# Side-chain swaps in a nanobody against a bacterial cupin protein

The target is a bacterial (S)-ureidoglycine aminohydrolase cupin domain-containing protein.

Target sequence: METILFKKQGEAHFTKEFDGKTTSDRIILPEPDGCRVKVTMFRPKVGFHALDIAYTCDETVHMVSGEIRIHLPDGTDVDLERGDTYLAPAGAVYGLTALANSEVFCVFSQAGDGPLPDDT

Starting nanobody (the binder), numbered sequentially along the chain: EVQLVESGGGLVQAGGSLRLSCAASGRTDDIATLGWFRQAPGKERTFVARIIVGGGYTYYADSVKGRFTISRDNAKNTVYLQMNSLKPEDTAIYYCAAKLMNNIPSEYDYWGQGTQVTVSS

Predicted starting complex, target first:
């Protein structure tokens, strides 16, 4: 029988920390939850900056709060705020700067015959 | 693991040219970025150029812009650095580096052992 998976606030598997202040809650993971997606809440603090980010899966991102800047490889910047959504296809490369403390909802899904999302 | 092997270094007069090659082997399917760095005697290693594997976008340090060209072979496992109009200050050990996907840190994951470039006046 197929079972609906529920994750209430505070029920993430664990929280990953970056640079002592930015965090990512691992809410749903393929292996422990028996599914094919990874779901995280990413919380960058203002000033967080990373370049050349790319994933082997498709990444769908929805802005819950705050403001981020996406740096595209062609030099174009795109600013996103509450309510905005983007999809980074597998292999797409981008940079990210947090312009404010933000909450960013991320879903990673298998792209074609590629690997399932892992917890990295 | 990824292994990176540089070649093509040597001695050249100022104003001359060299082409460096970097062959990547091992677990190469997840490479996001390939880059060249250099280290002059007694100095810290500095960025020279990088190429984004998906889409082929390129980036250069200001000191080499217009003189150096980074490129990647269609077979996808070899990256090149064409160095033109060489100056004595380009003298350094040149290193190839690779950054993998699924990694947020800005640092490169794998490094080659380097190839010496010496530019005489």
């Amino acid at each position: 029988m197929e079972t609906i998976l529920f994750k209430k606030q505070g029920e993430a598997h664990f929280t990953k920390e970056f640079d002592g202040k930015t965090t990512s809650d691992r809410i749903i993971l393929p292996e422990p939850d028996g599914c094919r997606v990874k779901v995280t809440m990413f919380r960058p603090k203002v000033g967080f900056h990373a370049l050349d980010i790319a994933y082997t899966c498709d990444e769908t991102v929805h802005m819950v709060s705050g403001e981020i800047r996406i740096h595209l490889p062609d030099g174009t910047d795109v600013d996103l705020e509450r309510g905005d959504t983007y999809l980074a296809p597998a292999g797409a490369v981008y940079g990210l700067t947090a312009l404010a403390n933000s909450e960013v909802f991320c879903v990673f899904s298998q792209a074609g015959d590629g690997p399932l999302p892992d917890d990295t | 693991e990824v292994q990176l092997v540089e070649s093509g270094g040597g001695l050249v007069q100022a104003g001359g040219s060299l082409r460096l090659s970097c062959a990547a082997s091992g677990r190469t399917d997840d490479i996001a970025t390939l880059g060249w760095f250099r280290q002059a005697p007694g100095k810290e290693r500095t960025f020279v150029a990088r190429i984004i594997v998906g889409g082929g976008y390129t980036y250069y340090a200001d000191s080499v812009k217009g003189r150096f060209t980074i490129s990647r072979d269609n077979a996808k496992n070899t990256v090149y650095l064409q160095m033109n109009s060489l100056k004595p200050e380009d003298t350094a050990i040149y290193y190839c580096a690779a950054k993998l996907m699924n990694n947020i840190p800005s640092e490169y994951d794998y490094w080659g052992q380097g190839t010496q470039v010496t530019v005489s006046s």

All structures and binding effects here are model predictions, so experiments might show something different.

1. What happens when the binder's Asn102, in CDR3, becomes glutamine? Predicted affinity falls sharply with Asn102→Gln. Asparagine lies against the target's Tyr55 and Thr56 and hydrogen-bonds to both the side chain and the backbone of Thr56, while its own backbone bonds to the target's Ala54 and Thr120. With glutamine, the binder cannot be placed reliably. The amide group is the same but sits one carbon farther out, which suggests that these bonds depend on exact reach.

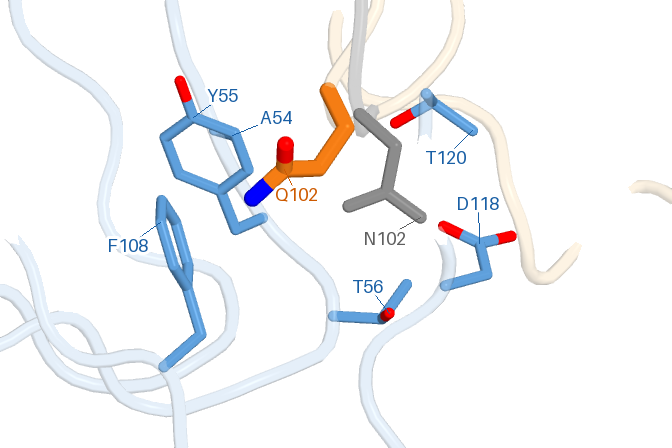
Asn102→Gln overlaid on the earlier pose, with the old side chain in gray, the new one in orange and target residues, including Ala54, Tyr55 and Thr56, in blue. Throughout, dashed lines are the polar contacts of just the one model drawn; a bond that most other predictions lack is treated as absent in the text.

2. How does Tyr57→Leu, in the binder's CDR2, compare with the starting design? It ranks lower. Tyrosine rests against Pro73 and Asp74 in a target loop, whereas the leucine candidate has no dependable pose. Aromatic rings often stack well on proline, and a branched aliphatic side chain may be a poor substitute for that flat face.

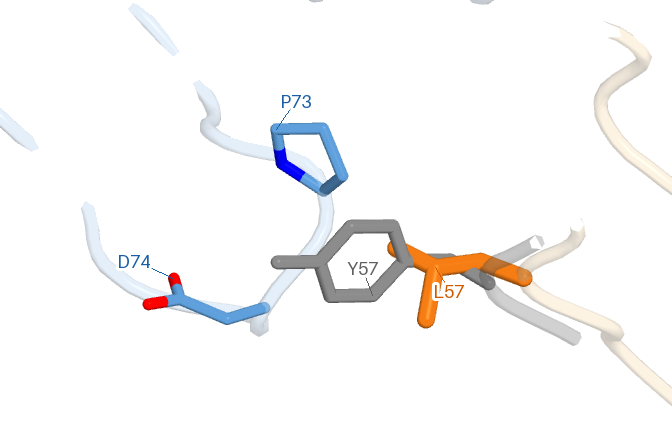
Tyr57→Leu with the target's Pro73 and Asp74.

3. What does Asp30→Ser do in the binder's CDR1? Predicted affinity stays about level. Aspartate only grazes the target's Thr56, and serine makes no lasting contact, so the negative charge seems to contribute little. The binder's Met101 also loses touch with the target's Tyr55 and Gly91, at no evident cost. The starting design remains the running best.

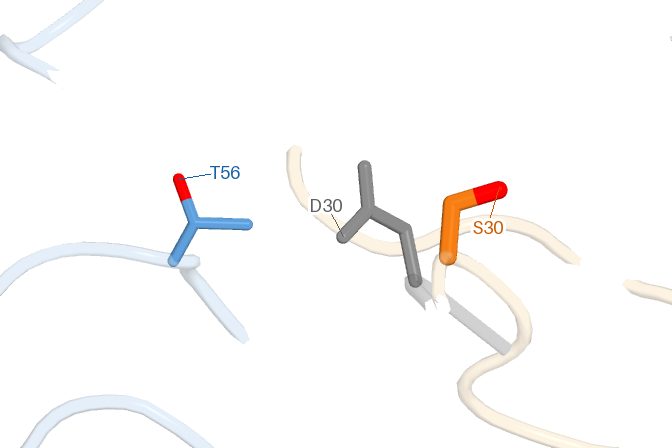
Asp30→Ser with the target's Thr56.

4. How does the binder respond to Thr33→Arg, also in CDR1? Its predicted affinity decreases steeply. Threonine just brushes the target's Asp52, and arginine could in principle pair with that acid, yet the model finds no credible arrangement for the complex. Asp52 already has the binder's Arg50 and Lys99 against it, so there may be no room for another long, positive side chain.

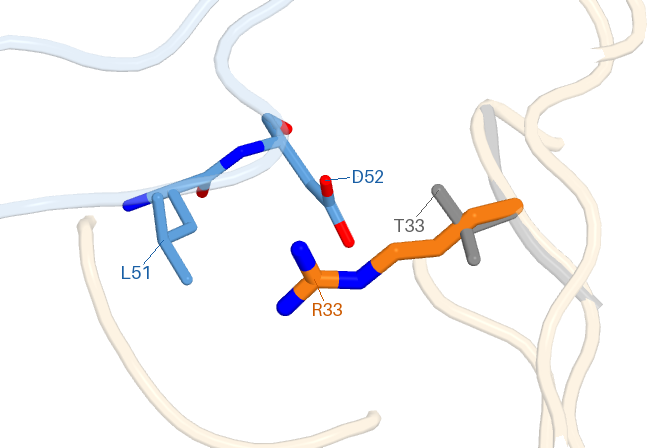
Thr33→Arg overlaid on the earlier pose, with the target's Leu51 and Asp52.

5. What about Thr33→Asn at the same binder position? This candidate ranks far lower too. Threonine's light touch on the target's Asp52 gives way to an uncertain pose. Asparagine is neutral and much shorter than arginine, so charge alone cannot explain both results. Its amide still extends beyond threonine's hydroxyl, perhaps too far for this spot.

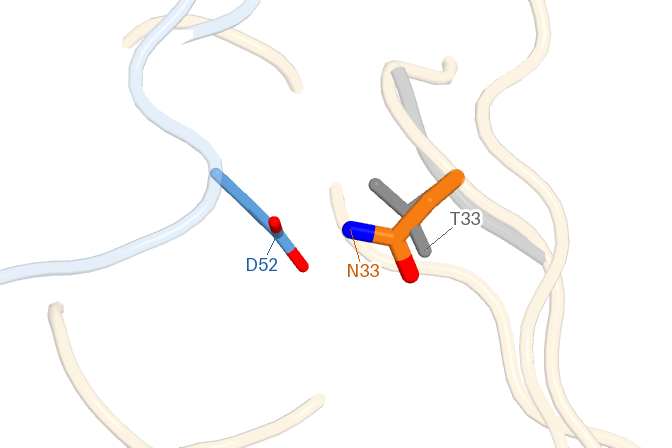
Thr33→Asn overlaid on the earlier pose, with the target's Asp52.

6. And if the swap is Thr33→Asp? Predicted affinity again falls a long way, and no trustworthy pose emerges. A carboxylate here would sit near the target's Asp52, where like charges could repel. Since positive, neutral and negative replacements all fare badly, their longer reach is the simpler shared explanation. A residue with little target contact can still be tightly constrained.

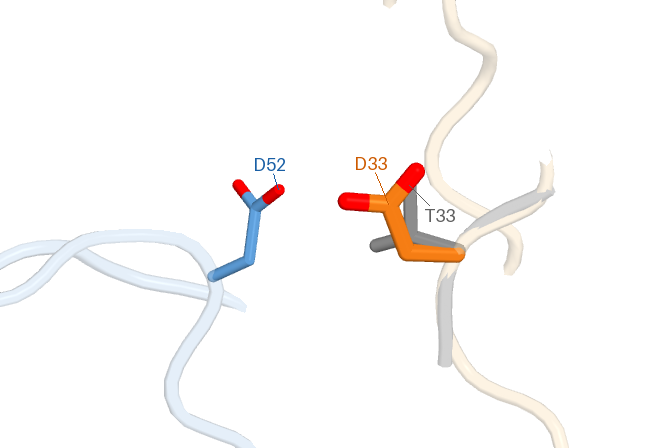
Thr33→Asp overlaid on the earlier pose, with the target's Asp52.

7. Where does Ser106→Asn, in the binder's CDR3, leave the design? Predicted affinity rises, and this candidate becomes the running best. Serine only skims the target's His49, Ala50 and Leu51, where a strand runs into a loop. Asparagine fits against Ala50 and hydrogen-bonds to the backbone of His49 and Leu51, and the binder's neighbouring Pro105 gains contact with the target's Phe18. The amide appears to reach backbone groups that serine is too short to use.

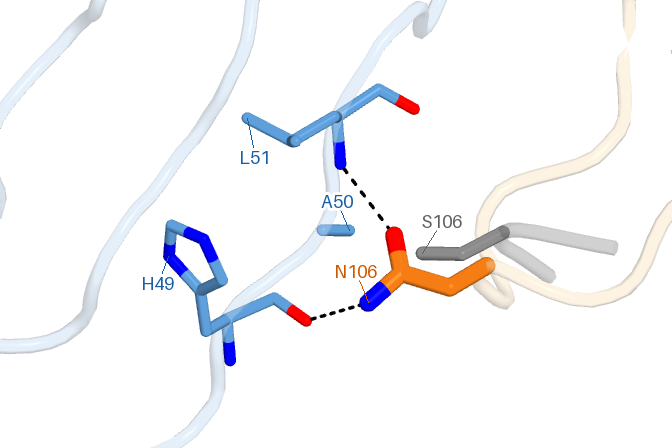
Ser106→Asn with the target's His49, Ala50 and Leu51.

8. With Asn106 in place, what comes of Tyr57→Pro in the binder? Predicted affinity decreases. Proline keeps contact with the target's Pro73 but not with Asp74, and the binder's Tyr59 loses its hydrogen bond to the Pro73 backbone. The binder's Ile52 gains contact with the target's Asp52, while Met101 and Asn106 part from the target's Gly91 and Ala50, respectively. Like leucine, proline lacks the broad aromatic face that seems to suit this loop.

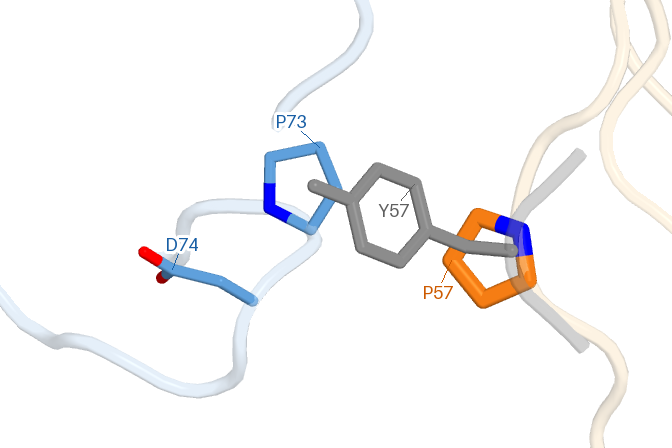
Tyr57→Pro with the target's Pro73 and Asp74.

9. What is the effect of Met101→Leu in the binder's CDR3? The candidate ranks far below the running best. Methionine nestles among the target's Ala54, Tyr55, Thr56 and Gly91, but with leucine the binder's position is unresolved. Both residues are hydrophobic and similar in size, so shape probably matters: an unbranched, flexible chain can follow a surface that a forked one cannot.

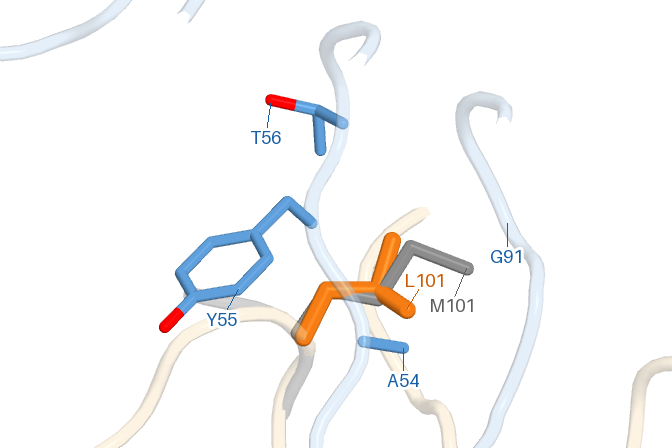
Met101→Leu overlaid on the earlier pose, with the target's Ala54, Tyr55, Thr56 and Gly91.

10. How do Lys99→Tyr and Asn102→Tyr fare together in the binder's CDR3? Predicted affinity falls heavily. Lysine hydrogen-bonds to the backbone of the target's Leu51 and lies against Asp52, while asparagine bonds to Ala54 and Thr56. With both tyrosines present, no convincing pose is found. Bulky rings may be unable to reproduce these polar contacts, though the loss cannot be divided between the swaps.

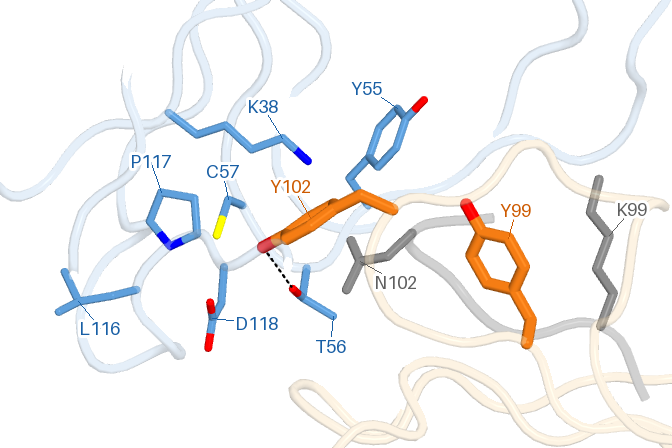
Lys99→Tyr and Asn102→Tyr, with target residues including Tyr55, Thr56 and Asp118.

11. What follows from pairing Asp30→Tyr in the binder's CDR1 with Asn106→Phe in CDR3? The pair ranks lower. Tyr30 settles against the target's Thr56 and Pro115, where aspartate hardly touched, and Phe106 meets the target's Phe18 and Phe48. However, Asn106's bonds to the His49 and Leu51 backbone disappear, as do its Ala50 contact and the binder's Pro105 contact with Phe18. The new ring contacts may not repay those losses, but neither swap is tested alone.

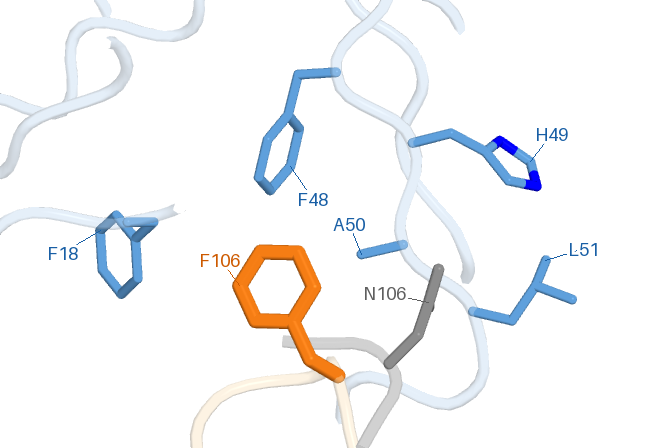
Asn106→Phe with the target's Phe18, Phe48, His49, Ala50 and Leu51.

12. What does the binder's Met101→Tyr bring? It brings a large decrease in predicted affinity. Methionine's fit along the target's Ala54 to Thr56 and Gly91 is replaced by a pose too uncertain to interpret. Taken with the leucine result, this suggests that the site accommodates a slender, flexible chain more readily than a branch or a rigid ring.

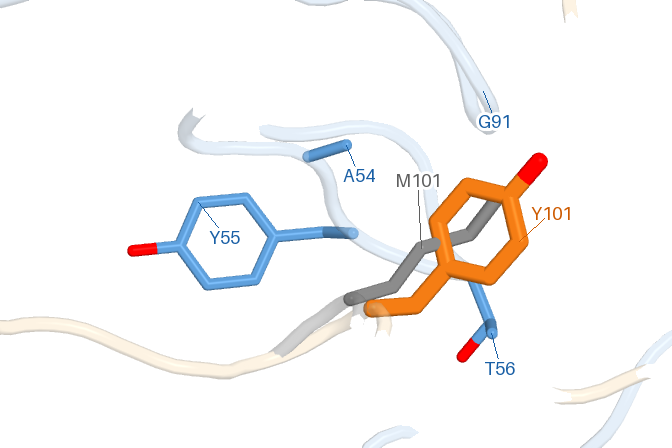
Met101→Tyr with the target's Ala54, Tyr55, Thr56 and Gly91.

13. How does Asn102→Phe perform as a single swap in the binder? It ranks much lower, and the model cannot settle on a binding arrangement. Phenylalanine has no side-chain donor or acceptor to replace asparagine's bonds to the target's Thr56, and its bulk may disturb the backbone pairing with Ala54. Together with glutamine, it points to a need for both polarity and compact size.

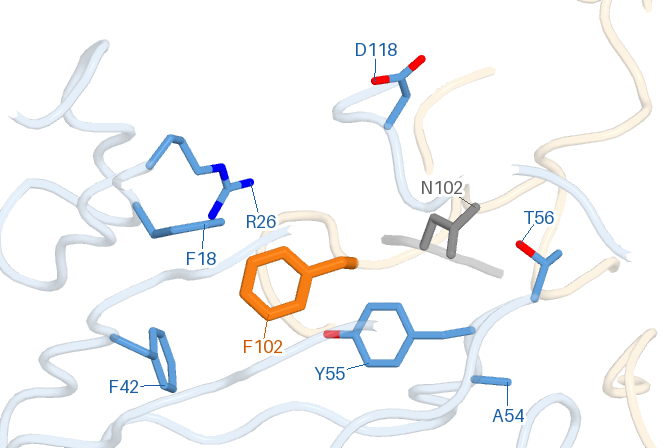
Asn102→Phe with target residues including Ala54, Tyr55 and Thr56.

14. What changes with Pro105→Thr in the binder's CDR3? Predicted affinity increases, making this the new running best. Threonine touches the target's Phe18 just as proline does, and the gains appear elsewhere. The binder's Ile104, already against the target's Phe18 and Phe48, now also reaches Phe42 and Ile53, while the binder's Asp30 closes on the target's Thr56. Removing proline's backbone constraint may let the loop seat Ile104 more fully in this hydrophobic patch.

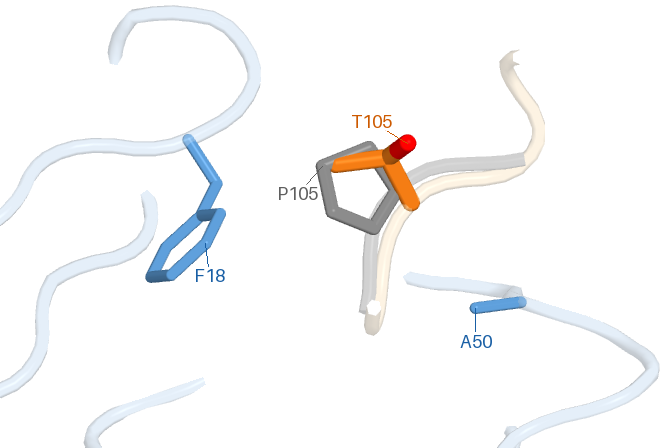
Pro105→Thr with the target's Phe18 and Ala50.

15. How does Thr33→Ser turn out in the binder's CDR1? The candidate ranks higher, and Ser33 is carried forward. By this stage Thr33 both touches and hydrogen-bonds to the target's Asp52, and serine does the same, so the contacts do not explain the gain. Shedding a methyl group while keeping the hydroxyl may ease crowding, which would fit the poor showing of arginine, asparagine and aspartate here.

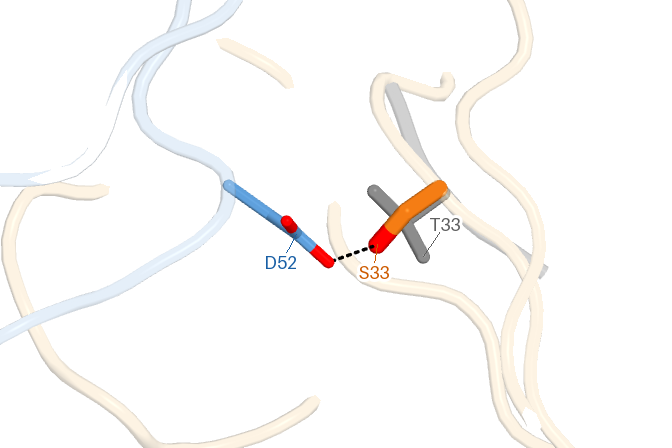
Thr33→Ser with the target's Asp52.

16. What do Asp29→Ser and Ala32→Val do together in the binder's CDR1? Predicted affinity rises, and both swaps join the running best. Position 29 makes no persistent target contact in either form. Alanine scarcely reaches the target's Asp52, Ala54 and Val93, whereas valine sits snugly against them, although the binder's Met101 loses contact with the target's Tyr55 and Gly91. Valine filling a small gap is a plausible cause, but removing the charge at 29 could also contribute.

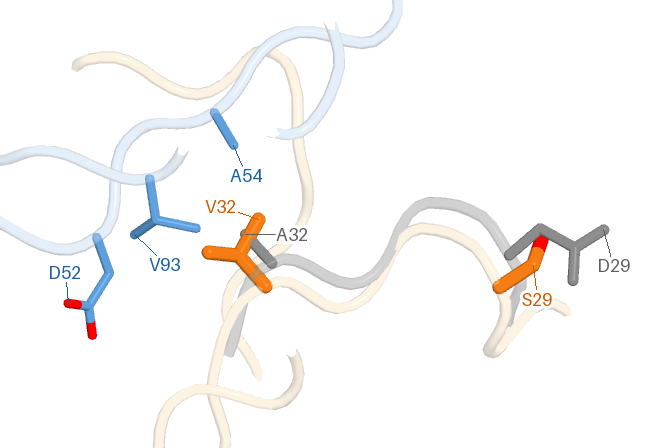
Ala32→Val and Asp29→Ser, with the target's Asp52, Ala54 and Val93.

17. What results from Arg50→Lys in the binder's CDR2? Predicted affinity decreases, so arginine stays. Lysine preserves the salt bridge to the target's Asp52 but loses arginine's contact with Leu51, and the binder's Ile52 no longer touches the target's Pro73. Arginine's broad, flat guanidinium group seems to supply a surface fit that positive charge alone does not.

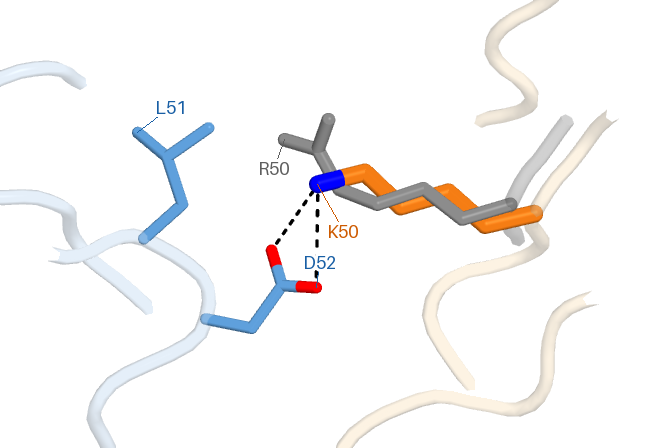
Arg50→Lys with the target's Leu51 and Asp52.

The best design overall is candidate 16, which carries Asp29→Ser, Ala32→Val, Thr33→Ser, Pro105→Thr and Ser106→Asn. It ranks far higher than the starting nanobody, and its interface is predicted with confidence.

Final sequence: EVQLVESGGGLVQAGGSLRLSCAASGRTSDIVSLGWFRQAPGKERTFVARIIVGGGYTYYADSVKGRFTISRDNAKNTVYLQMNSLKPEDTAIYYCAAKLMNNITNEYDYWGQGTQVTVSS

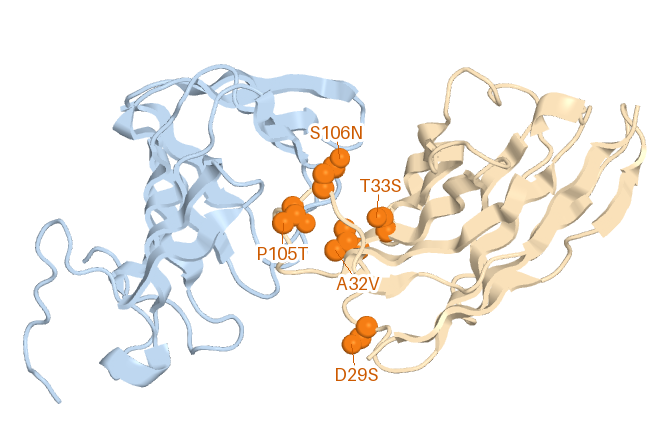
The final complex, with the target in pale blue, the binder in pale orange and the side chains that differ from the start as orange spheres.

The predictions favor a binder that follows the target's His49 to Thr56 stretch with closely fitted polar groups. Asparagine suits binder position 102, where it bonds to Ala54 and Thr56, and position 106, where it bonds to the Leu51 backbone. Lys99 also reaches that backbone, though it is never swapped alone. Around the target's Asp52, the preferred partners are arginine at binder position 50 and a small hydroxyl side chain, ideally serine, at 33.

Nonpolar contacts flank this stretch. The predictions favor flexible methionine at binder position 101, against the target's Ala54 and Thr56, and probably valine at 32, against Ala54 and Val93. The binder's Ile104 occupies the patch formed by the target's Phe18, Phe42, Phe48 and Ile53, more fully when position 105 is threonine than when it is proline. The target's Pro73 is met by the binder's Ile52, Tyr57 and Tyr59, with the aromatic ring preferred at 57.

The swaps to avoid, on these predictions, are longer side chains at binder position 33, larger ones at 102, branched or aromatic ones at 101, and removal of the ring at 57. Even conservative swaps, such as asparagine to glutamine at 102 or arginine to lysine at 50, lower predicted affinity, which suggests that this target asks for the right reach and shape as much as the right chemistry.